Client: My target is an ABM domain-containing protein with this sequence: MTVTVVAVLTAKVGRAGELIDAFEKVSPLVHAEEGCETYAAHRERDGDAVVMFERWATAAALDAHATGEPLARLNELIADVLVRPYDVWFLDAVPLGDEQKGRVPGGRR

The starting design is a 71-residue minibinder: MNPAERVMRGQARLLDEEELEEALRELGRLYEEAAAAGDERGARRRFLFYKHSLKVLEKKKRRRERRERRR

Folding the sequences together gives this model.
């Protein structure tokens, strides 16, 4: 079944733009990976964190992403930008209420 | 998070050699545990990350050895 991911990346002071730049380079590559339904960067309002909201069609698709070249490239671009290793949460949706509003949005295919 | 958990969350390239060696030991243990329990899917998953970690570690070792030879 689908897997939802949240990743929280915190840049060194004044370097959040470098995180955004790295995601700009890598996101089209990740979007092309099989099973990627959502890979969406969000910048903390009035802060230096970038939060990724992701949705993957299957656990196998996520595992392929986790060992794939696009993520490896991202990690190389950002290793020196981060104040600490970024946090990653692998999540199961708990769909409540409205079918659309109660889930992380994403495209099929 | 421990090194194996970081690897399984896609962070292998961010670990140093010592952390990768620790991840390899734990992934090997987790693989054996899954295999003994008949969990073929879990075993394949652990093996995937084990192979990935080994590849990353070997690449880091080669880069380090090149730097040391230039001195």
């Amino acid at each position: 079944m689908t897997v939802t991911v949240v990743a929280v990346l915190t840049a060194k002071v004044g370097r959040a733009g470098e995180l955004i730049d790295a995601f700009e380079k890598v996101s089209p590559l990740v979007h092309a990976e099989e099973g990627c339904e959502t890979y969406a960067a969000h910048r903390e309002r009035d802060g230096d964190a970038v939060v990724m909201f992701e949705r993957w069609a299957t656990a196998a698709a996520l595992d392929a992403h986790a060992t794939g070249e696009p993520l490896a490239r991202l990690n190389e671009l950002i290793a020196d930008v981060l104040v600490r290793p970024y946090d990653v949460w692998f999540l199961d949706a708990v769909p409540l209420g409205d079918e659309q509003k109660g889930r992380v949005p994403g495209g099929r295919r | 998070m421990n090194p194996a958990e970081r690897v399984m969350r896609g962070q292998a390239r961010l670990l140093d050699e010592e952390e990768l060696e620790e991840a390899l030991r734990e992934l090997g243990r987790l693989y054996e545990e899954a295999a003994a329990a008949g969990d073929e899917r879990g075993a394949r998953r652990r093996f995937l990350f084990y192979k990935h970690s080994l590849k990353v570690l070997e690449k880091k070792k080669r880069r380090r050895e090149r730097r040391e030879r230039r001195r």

Where does it sit?

Consultant: Its first helix and the following loop meet the target's Pro85, Tyr86, Val88 and Phe90, and that loop also reaches a helical stretch from Ala72 to Ala79. Its third helix lies against the target's Asp63, Ala66 and Thr67. All structures and binding effects here are computed, and only experiments could confirm them.

Client: The first mutant changes the binder's arginine 45 to lysine and leucine 48 to phenylalanine. What happens?

Consultant: Arg45 forms a salt bridge with the target's Asp63, and Leu48 touches its Thr67. The mutant is predicted to bind far worse, with no reliable placement on the target. Lysine's shorter reach or phenylalanine's bulk could be responsible.

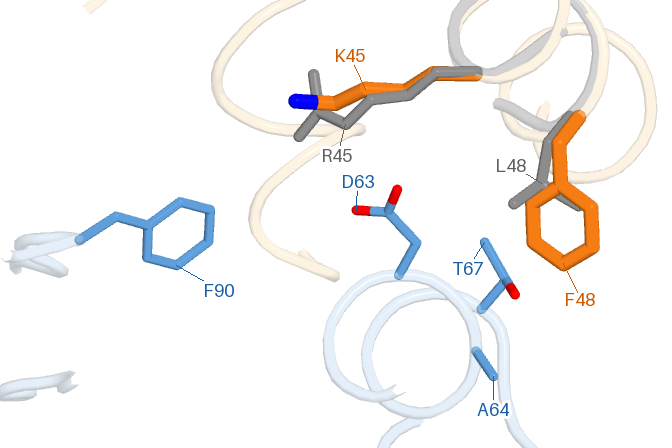
Lys45 and Phe48 are overlaid on the starting pose near target Asp63 and Thr67, with old side chains gray, new ones orange and target residues blue. Dashes in these pictures mark polar contacts in a single prediction; the discussion ignores those that don't recur across predictions.

Client: What about arginine 9 to aspartate with arginine 41 to glutamate?

Consultant: Arg9, in the first helix, lies against target Val88 and Phe90 and hydrogen-bonds to the Val88 backbone. Arg41, in the third, has no lasting contact. The predicted effect is strongly negative, and the binding position becomes uncertain. A short, charged aspartate probably suits that hydrophobic patch poorly.

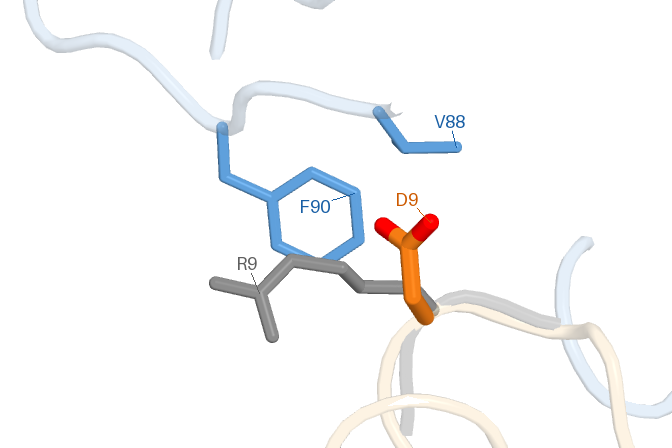
Arginine 9 to aspartate is overlaid on the starting pose beside target Val88 and Phe90.

Client: And leucine 48 to tyrosine with histidine 52 to tyrosine?

Consultant: Both original residues rest against target Thr67. Predicted binding is much worse, and no dependable arrangement emerges. Two large rings one helical turn apart may crowd this surface.

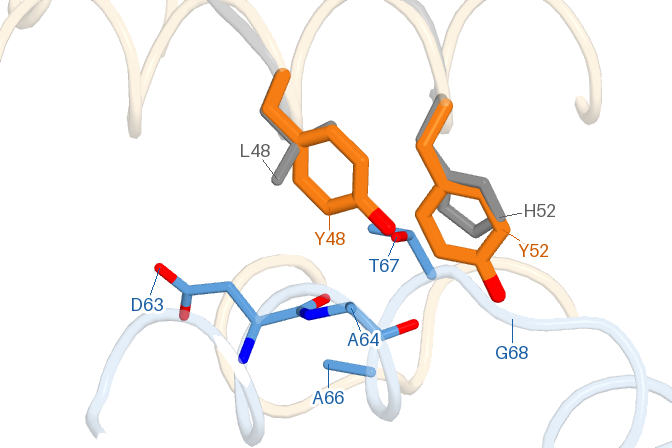
Tyr48 and Tyr52 are superimposed on the starting pose around target Ala66 and Thr67.

Client: Next is arginine 13 to isoleucine with arginine 45 to glutamine.

Consultant: Arg13, in the loop, touches target Ala72 and pairs with Glu76, while Arg45 pairs with Asp63. This mutant is predicted to bind far worse and cannot be placed with confidence. Removing both salt bridges at once is a plausible cause.

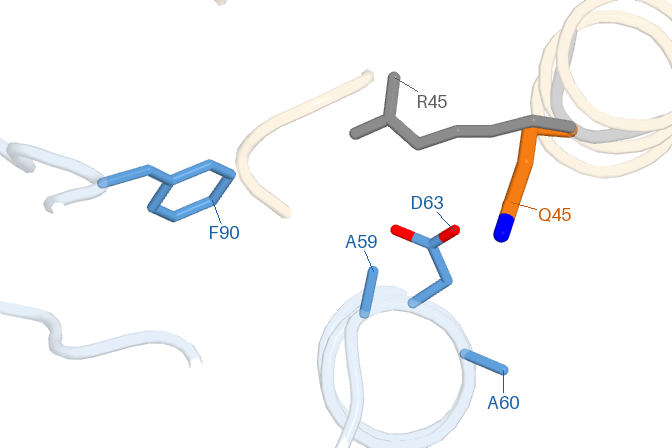
Arginine 45 to glutamine is overlaid on the starting pose near target Ala60 and Asp63.

Client: How about arginine 13 to tyrosine and leucine 14 to lysine?

Consultant: Beside Arg13 and its salt bridge, Leu14 nestles against target Asn75, Ala79 and Tyr86. The predicted effect is again strongly negative, leaving no trustworthy pose. Lysine may put a charge where a nonpolar group belongs, though the tyrosine could contribute.

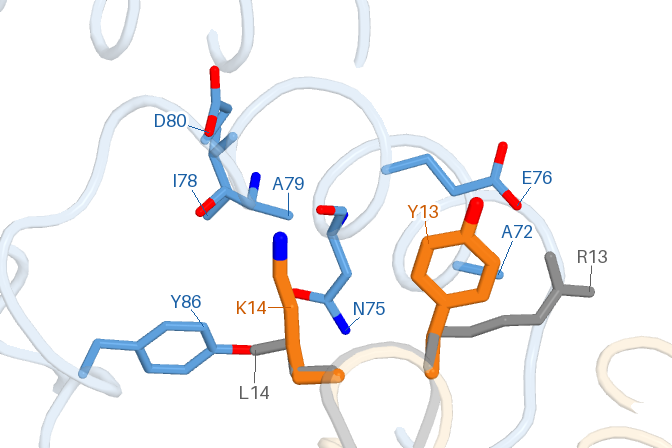
Tyr13 and Lys14 are laid onto the starting pose near target Asn75, Glu76, Ala79 and Tyr86.

Client: What if arginine 45 to lysine comes with phenylalanine 49 to valine?

Consultant: Phe49 covers target Ala66 and Thr67 and shares Asp63 with Arg45. The pair is predicted to bind much worse, with its placement unresolved. Valine probably cannot fill the ring's space, but Lys45 also appears in the first mutant and may carry its own cost.

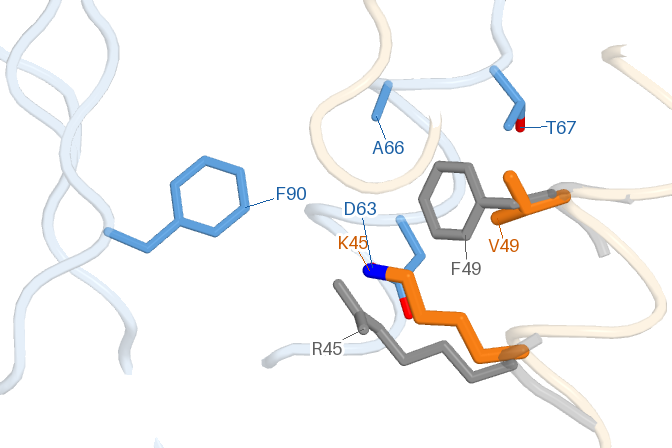
Lys45 and Val49 are overlaid on the starting pose by target Asp63, Ala66 and Thr67.

Client: And arginine 9 to isoleucine with arginine 41 to glutamate?

Consultant: As before, Arg9 meets target Val88 and Phe90, while Arg41 has no regular partner. The predicted effect is positive, so this becomes the current lead and both changes carry forward. Ile9 gives up the backbone hydrogen bond but touches both hydrophobic residues, and Glu41 stays free of the target. The Asp9 mutant also has Glu41, so isoleucine is clearly favored over aspartate, probably for its nonpolar surface. Glu41 may still share in the gain over the start.

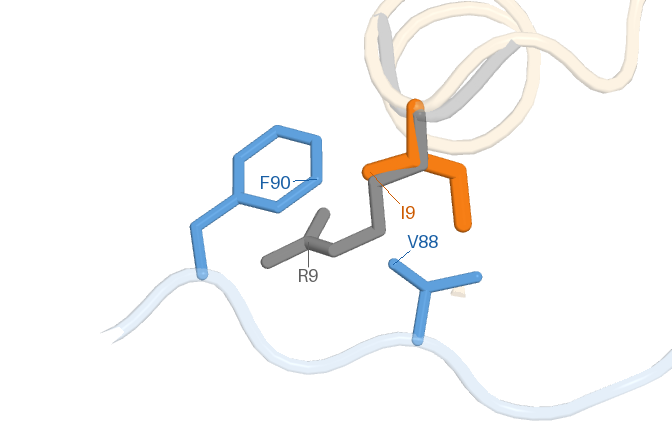
Arginine 9 to isoleucine is shown beside target Val88 and Phe90.

Client: From that lead, what of glutamine 11 to leucine and arginine 45 to histidine?

Consultant: Gln11, in the loop, leans on target Tyr86 and hydrogen-bonds to its backbone, and Arg45 still pairs with Asp63. Binding is predicted to be far worse, without a settled pose. Leucine's side chain cannot hydrogen-bond and histidine is mostly uncharged, so both polar anchors are probably weakened.

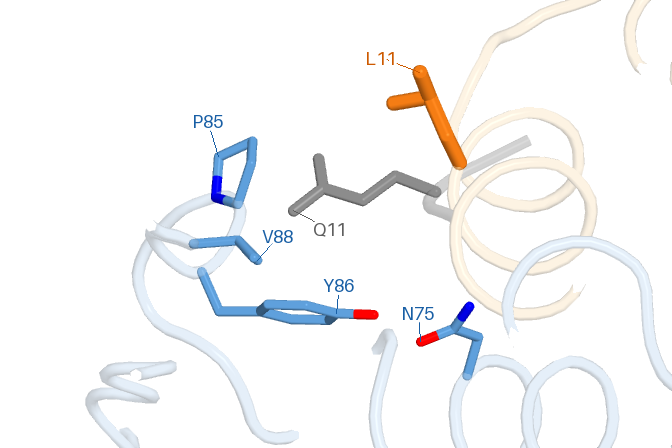
Glutamine 11 to leucine is overlaid on the lead's pose near target Pro85 and Tyr86.

Client: What about arginine 13 to glutamate with leucine 14 to phenylalanine?

Consultant: Arg13 touches target Ala72 and bridges to Glu76, while Leu14 meets Asn75, Ala79 and Tyr86. This mutant is predicted to bind far better and becomes the current lead, with both changes kept.

Phe14 retains leucine's contacts and adds target Ile78 and Leu82, suggesting that it fills a hydrophobic hollow more fully. Glu13 touches Ala72, Asn75 and Glu76 and hydrogen-bonds to Asn75. The old salt bridge goes, but binder Lys55 and Lys59 now pair with target Glu69 and Glu76 respectively, while Ile9 slips off target Val88. Neither change can take sole credit.

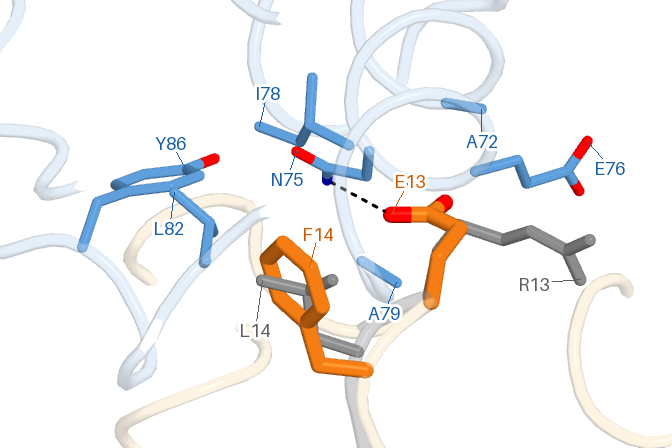
Glu13 and Phe14 are shown among target Asn75, Glu76, Ile78, Leu82 and Tyr86.

Client: Then comes glycine 10 to tyrosine with phenylalanine 49 to tyrosine.

Consultant: Gly10, in the loop, hydrogen-bonds through its backbone to target Asn75, and Phe49 covers Asp63, Ala66 and Thr67. The predicted effect is strongly negative. Yet Tyr10 gains many target contacts, including Leu62, Leu71, Phe90 and a hydrogen bond to Glu54, and Tyr49 adds one to Asp63. Binder Glu13 loses touch with Glu76, but the contacts hardly explain so large a drop. The loop may need glycine's backbone freedom.

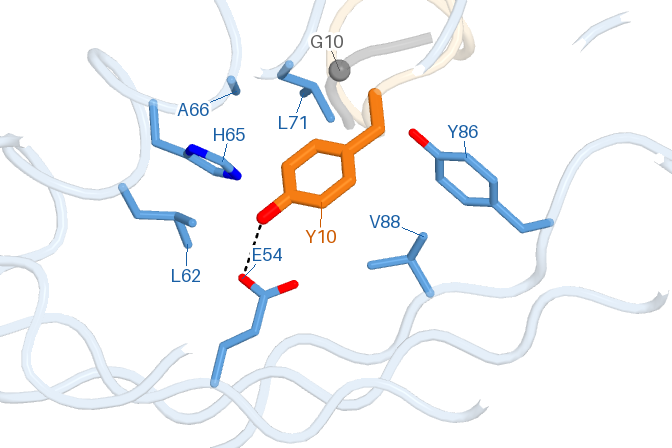
Glycine 10 to tyrosine is shown among target Glu54, Leu62, Leu71 and Tyr86.

Client: How do glutamate 13 to asparagine and arginine 63 to tyrosine fare?

Consultant: Glu13 hydrogen-bonds to target Asn75, and the binder's Arg63, in the third helix, pairs with target Glu76. The mutant is predicted to bind worse. Asn13 keeps only Ala72, Tyr63 has no lasting contact, and Phe14 loses target Ile78, although Ile9 regains Val88. A looser polar hold around Asn75 and Glu76 is the likely cost.

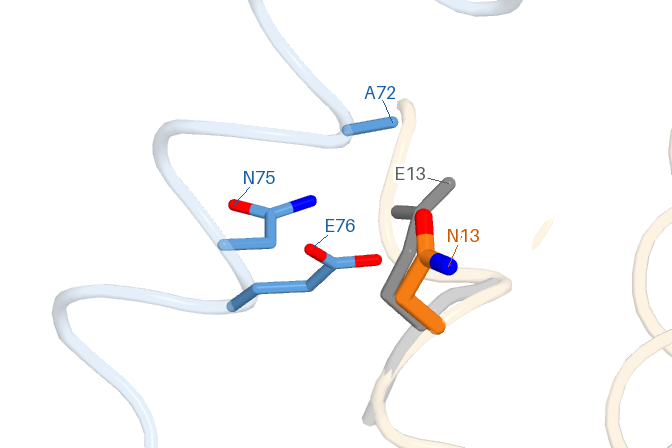
Glutamate 13 to asparagine is shown near target Ala72, Asn75 and Glu76.

Client: And arginine 6 to methionine with histidine 52 to leucine?

Consultant: Arg6, in the first helix, rests on target Pro85, while His52 touches Thr67 and hydrogen-bonds to its backbone. Here the predicted effect is negative. Both replacements keep their neighbors, and Phe14 also reaches Pro85, but Leu52 cannot make the hydrogen bond. That loss may explain the result, as might removing Arg6's charge.

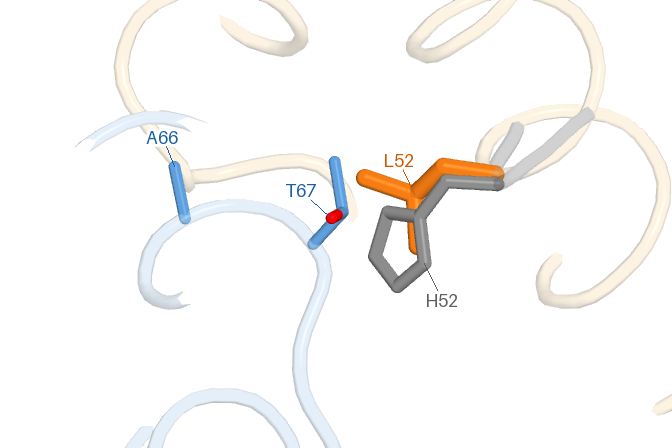
Histidine 52 to leucine is shown beside target Ala66 and Thr67.

Client: What about glycine 10 to methionine and glutamate 13 to tyrosine?

Consultant: Both original residues hydrogen-bond to target Asn75. The mutant is predicted to bind much worse, and both bonds disappear. Met10 reaches target Ala66, Leu71 and Phe90, its backbone bonding to Tyr86 instead, while Tyr13 touches Ala72 and Asn75. Binder Phe14 loses Asn75 and Ile78, and Gln11 no longer leans on Tyr86, suggesting a displaced loop.

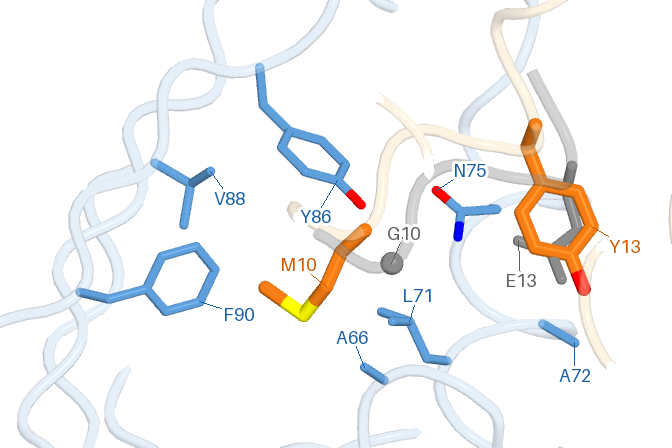
Met10 and Tyr13 are shown with target Leu71, Ala72, Asn75 and Phe90.

Client: Next is phenylalanine 14 to tyrosine with arginine 45 to histidine.

Consultant: Phe14 sits among target Asn75, Ile78, Ala79, Leu82 and Tyr86, and Arg45 pairs with Asp63. Predicted binding is worse. Tyr14 hydrogen-bonds to Asn75 but loses Ile78, and His45 only grazes Asp63. New contacts from binder Ile9 and Gly10 do not compensate. The missing salt bridge, a hydroxyl in a largely nonpolar hollow, or both could be responsible.

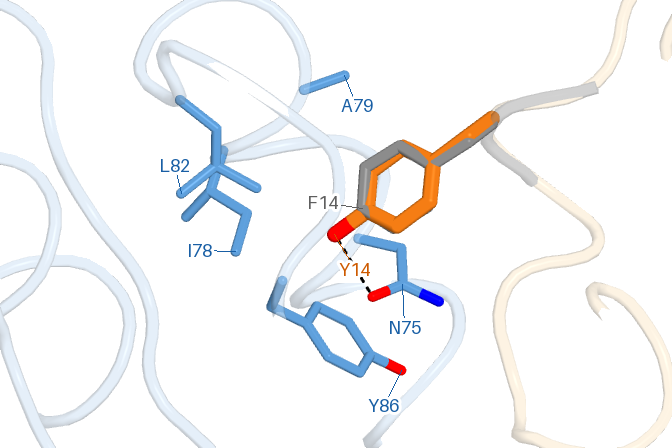
Phenylalanine 14 to tyrosine is shown among target Asn75, Ile78, Leu82 and Tyr86.

Client: How about glycine 10 to phenylalanine with glutamate 13 to aspartate?

Consultant: These again replace loop residues bonded to target Asn75. The predicted effect is large and negative. Asp13 keeps its bond but loses Ala72 and Glu76. Phe10 meets target Leu62, Ala66, Leu71 and Phe90, and its backbone bond moves to Tyr86. Binder Lys55 loses its salt bridge, and Glu41 comes near the like-charged target Asp63. Bulk at position 10 may shift the whole binder.

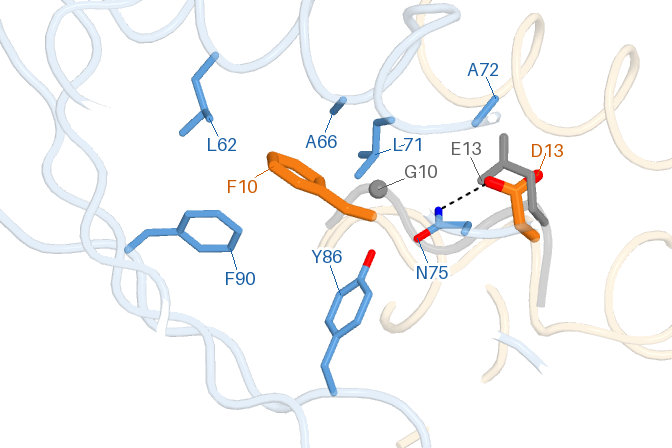
Phe10 and Asp13 are shown with target Leu62, Leu71, Asn75 and Phe90.

Client: And isoleucine 9 to glutamate with histidine 52 to threonine?

Consultant: Ile9 touches target Phe90, and His52 bonds to the Thr67 backbone. This mutant is predicted to bind far worse, with no convincing placement. As with aspartate, an acid at position 9 probably mismatches the hydrophobic patch, and threonine may be too short to replace histidine.

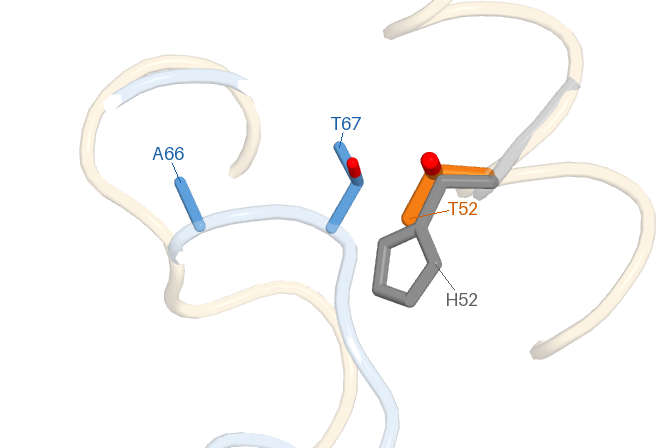
Histidine 52 to threonine is overlaid on the lead's pose beside target Ala66 and Thr67.

Client: What of phenylalanine 14 to asparagine and phenylalanine 49 to methionine?

Consultant: Phe14 fills the hollow by target Ile78 and Leu82, while Phe49 spans Asp63, Ala66 and Thr67. The predicted effect is strongly negative. Asn14 touches only Asn75, bonding to its backbone, and Met49 loses Ala66. Binder Glu13 also sheds contacts, and His52 loses its hydrogen bond. The rings probably help seat their neighbors, though their separate contributions are unknown.

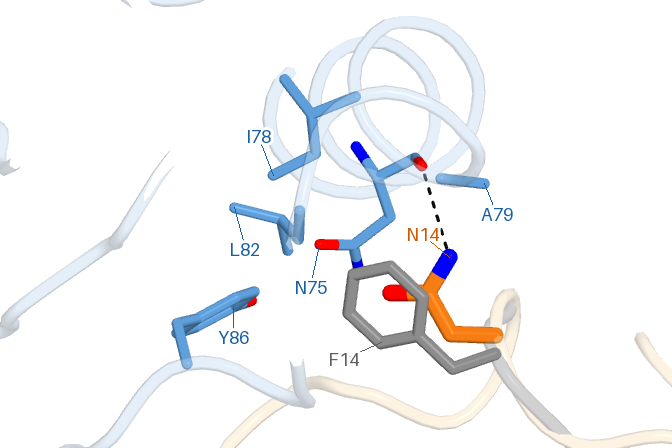
Phenylalanine 14 to asparagine is shown near target Asn75, Ile78, Ala79 and Leu82.

Client: Which design comes out best overall?

Consultant: The one combining arginine 9 to isoleucine, arginine 13 to glutamate, leucine 14 to phenylalanine and arginine 41 to glutamate. It is predicted to bind far better than the start, with a confidently modelled interface. Its sequence is: MNPAERVMIGQAEFLDEEELEEALRELGRLYEEAAAAGDEEGARRRFLFYKHSLKVLEKKKRRRERRERRR

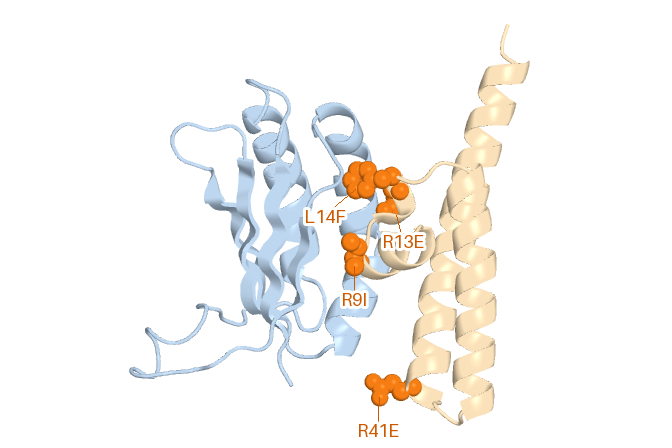
The final complex shows the target in pale blue, the binder in pale orange and the changed side chains as orange spheres.

Client: So what does this target want from a binder?

Consultant: The predictions favor a nonpolar residue at binder position 9 against target Phe90, and phenylalanine at 14 reaching Ile78 and Leu82. Between them, they favor Gly10 and Glu13 hydrogen-bonding to target Asn75, and Gln11 to the Tyr86 backbone.

Along the binder's third helix, they favor Leu48, Phe49 and a hydrogen-bonding His52 around target Thr67. Positive side chains face the target's acids: Arg45 at Asp63, Lys55 at Glu69, and Lys59 and Arg63 at Glu76.

They argue against acids at 9, bulk at 10, polar groups at 14 and replacing Arg45, although the changes come in pairs, so these individual preferences are inferences. Extra contacts alone do not ensure better predicted binding, as the larger residues at position 10 illustrate.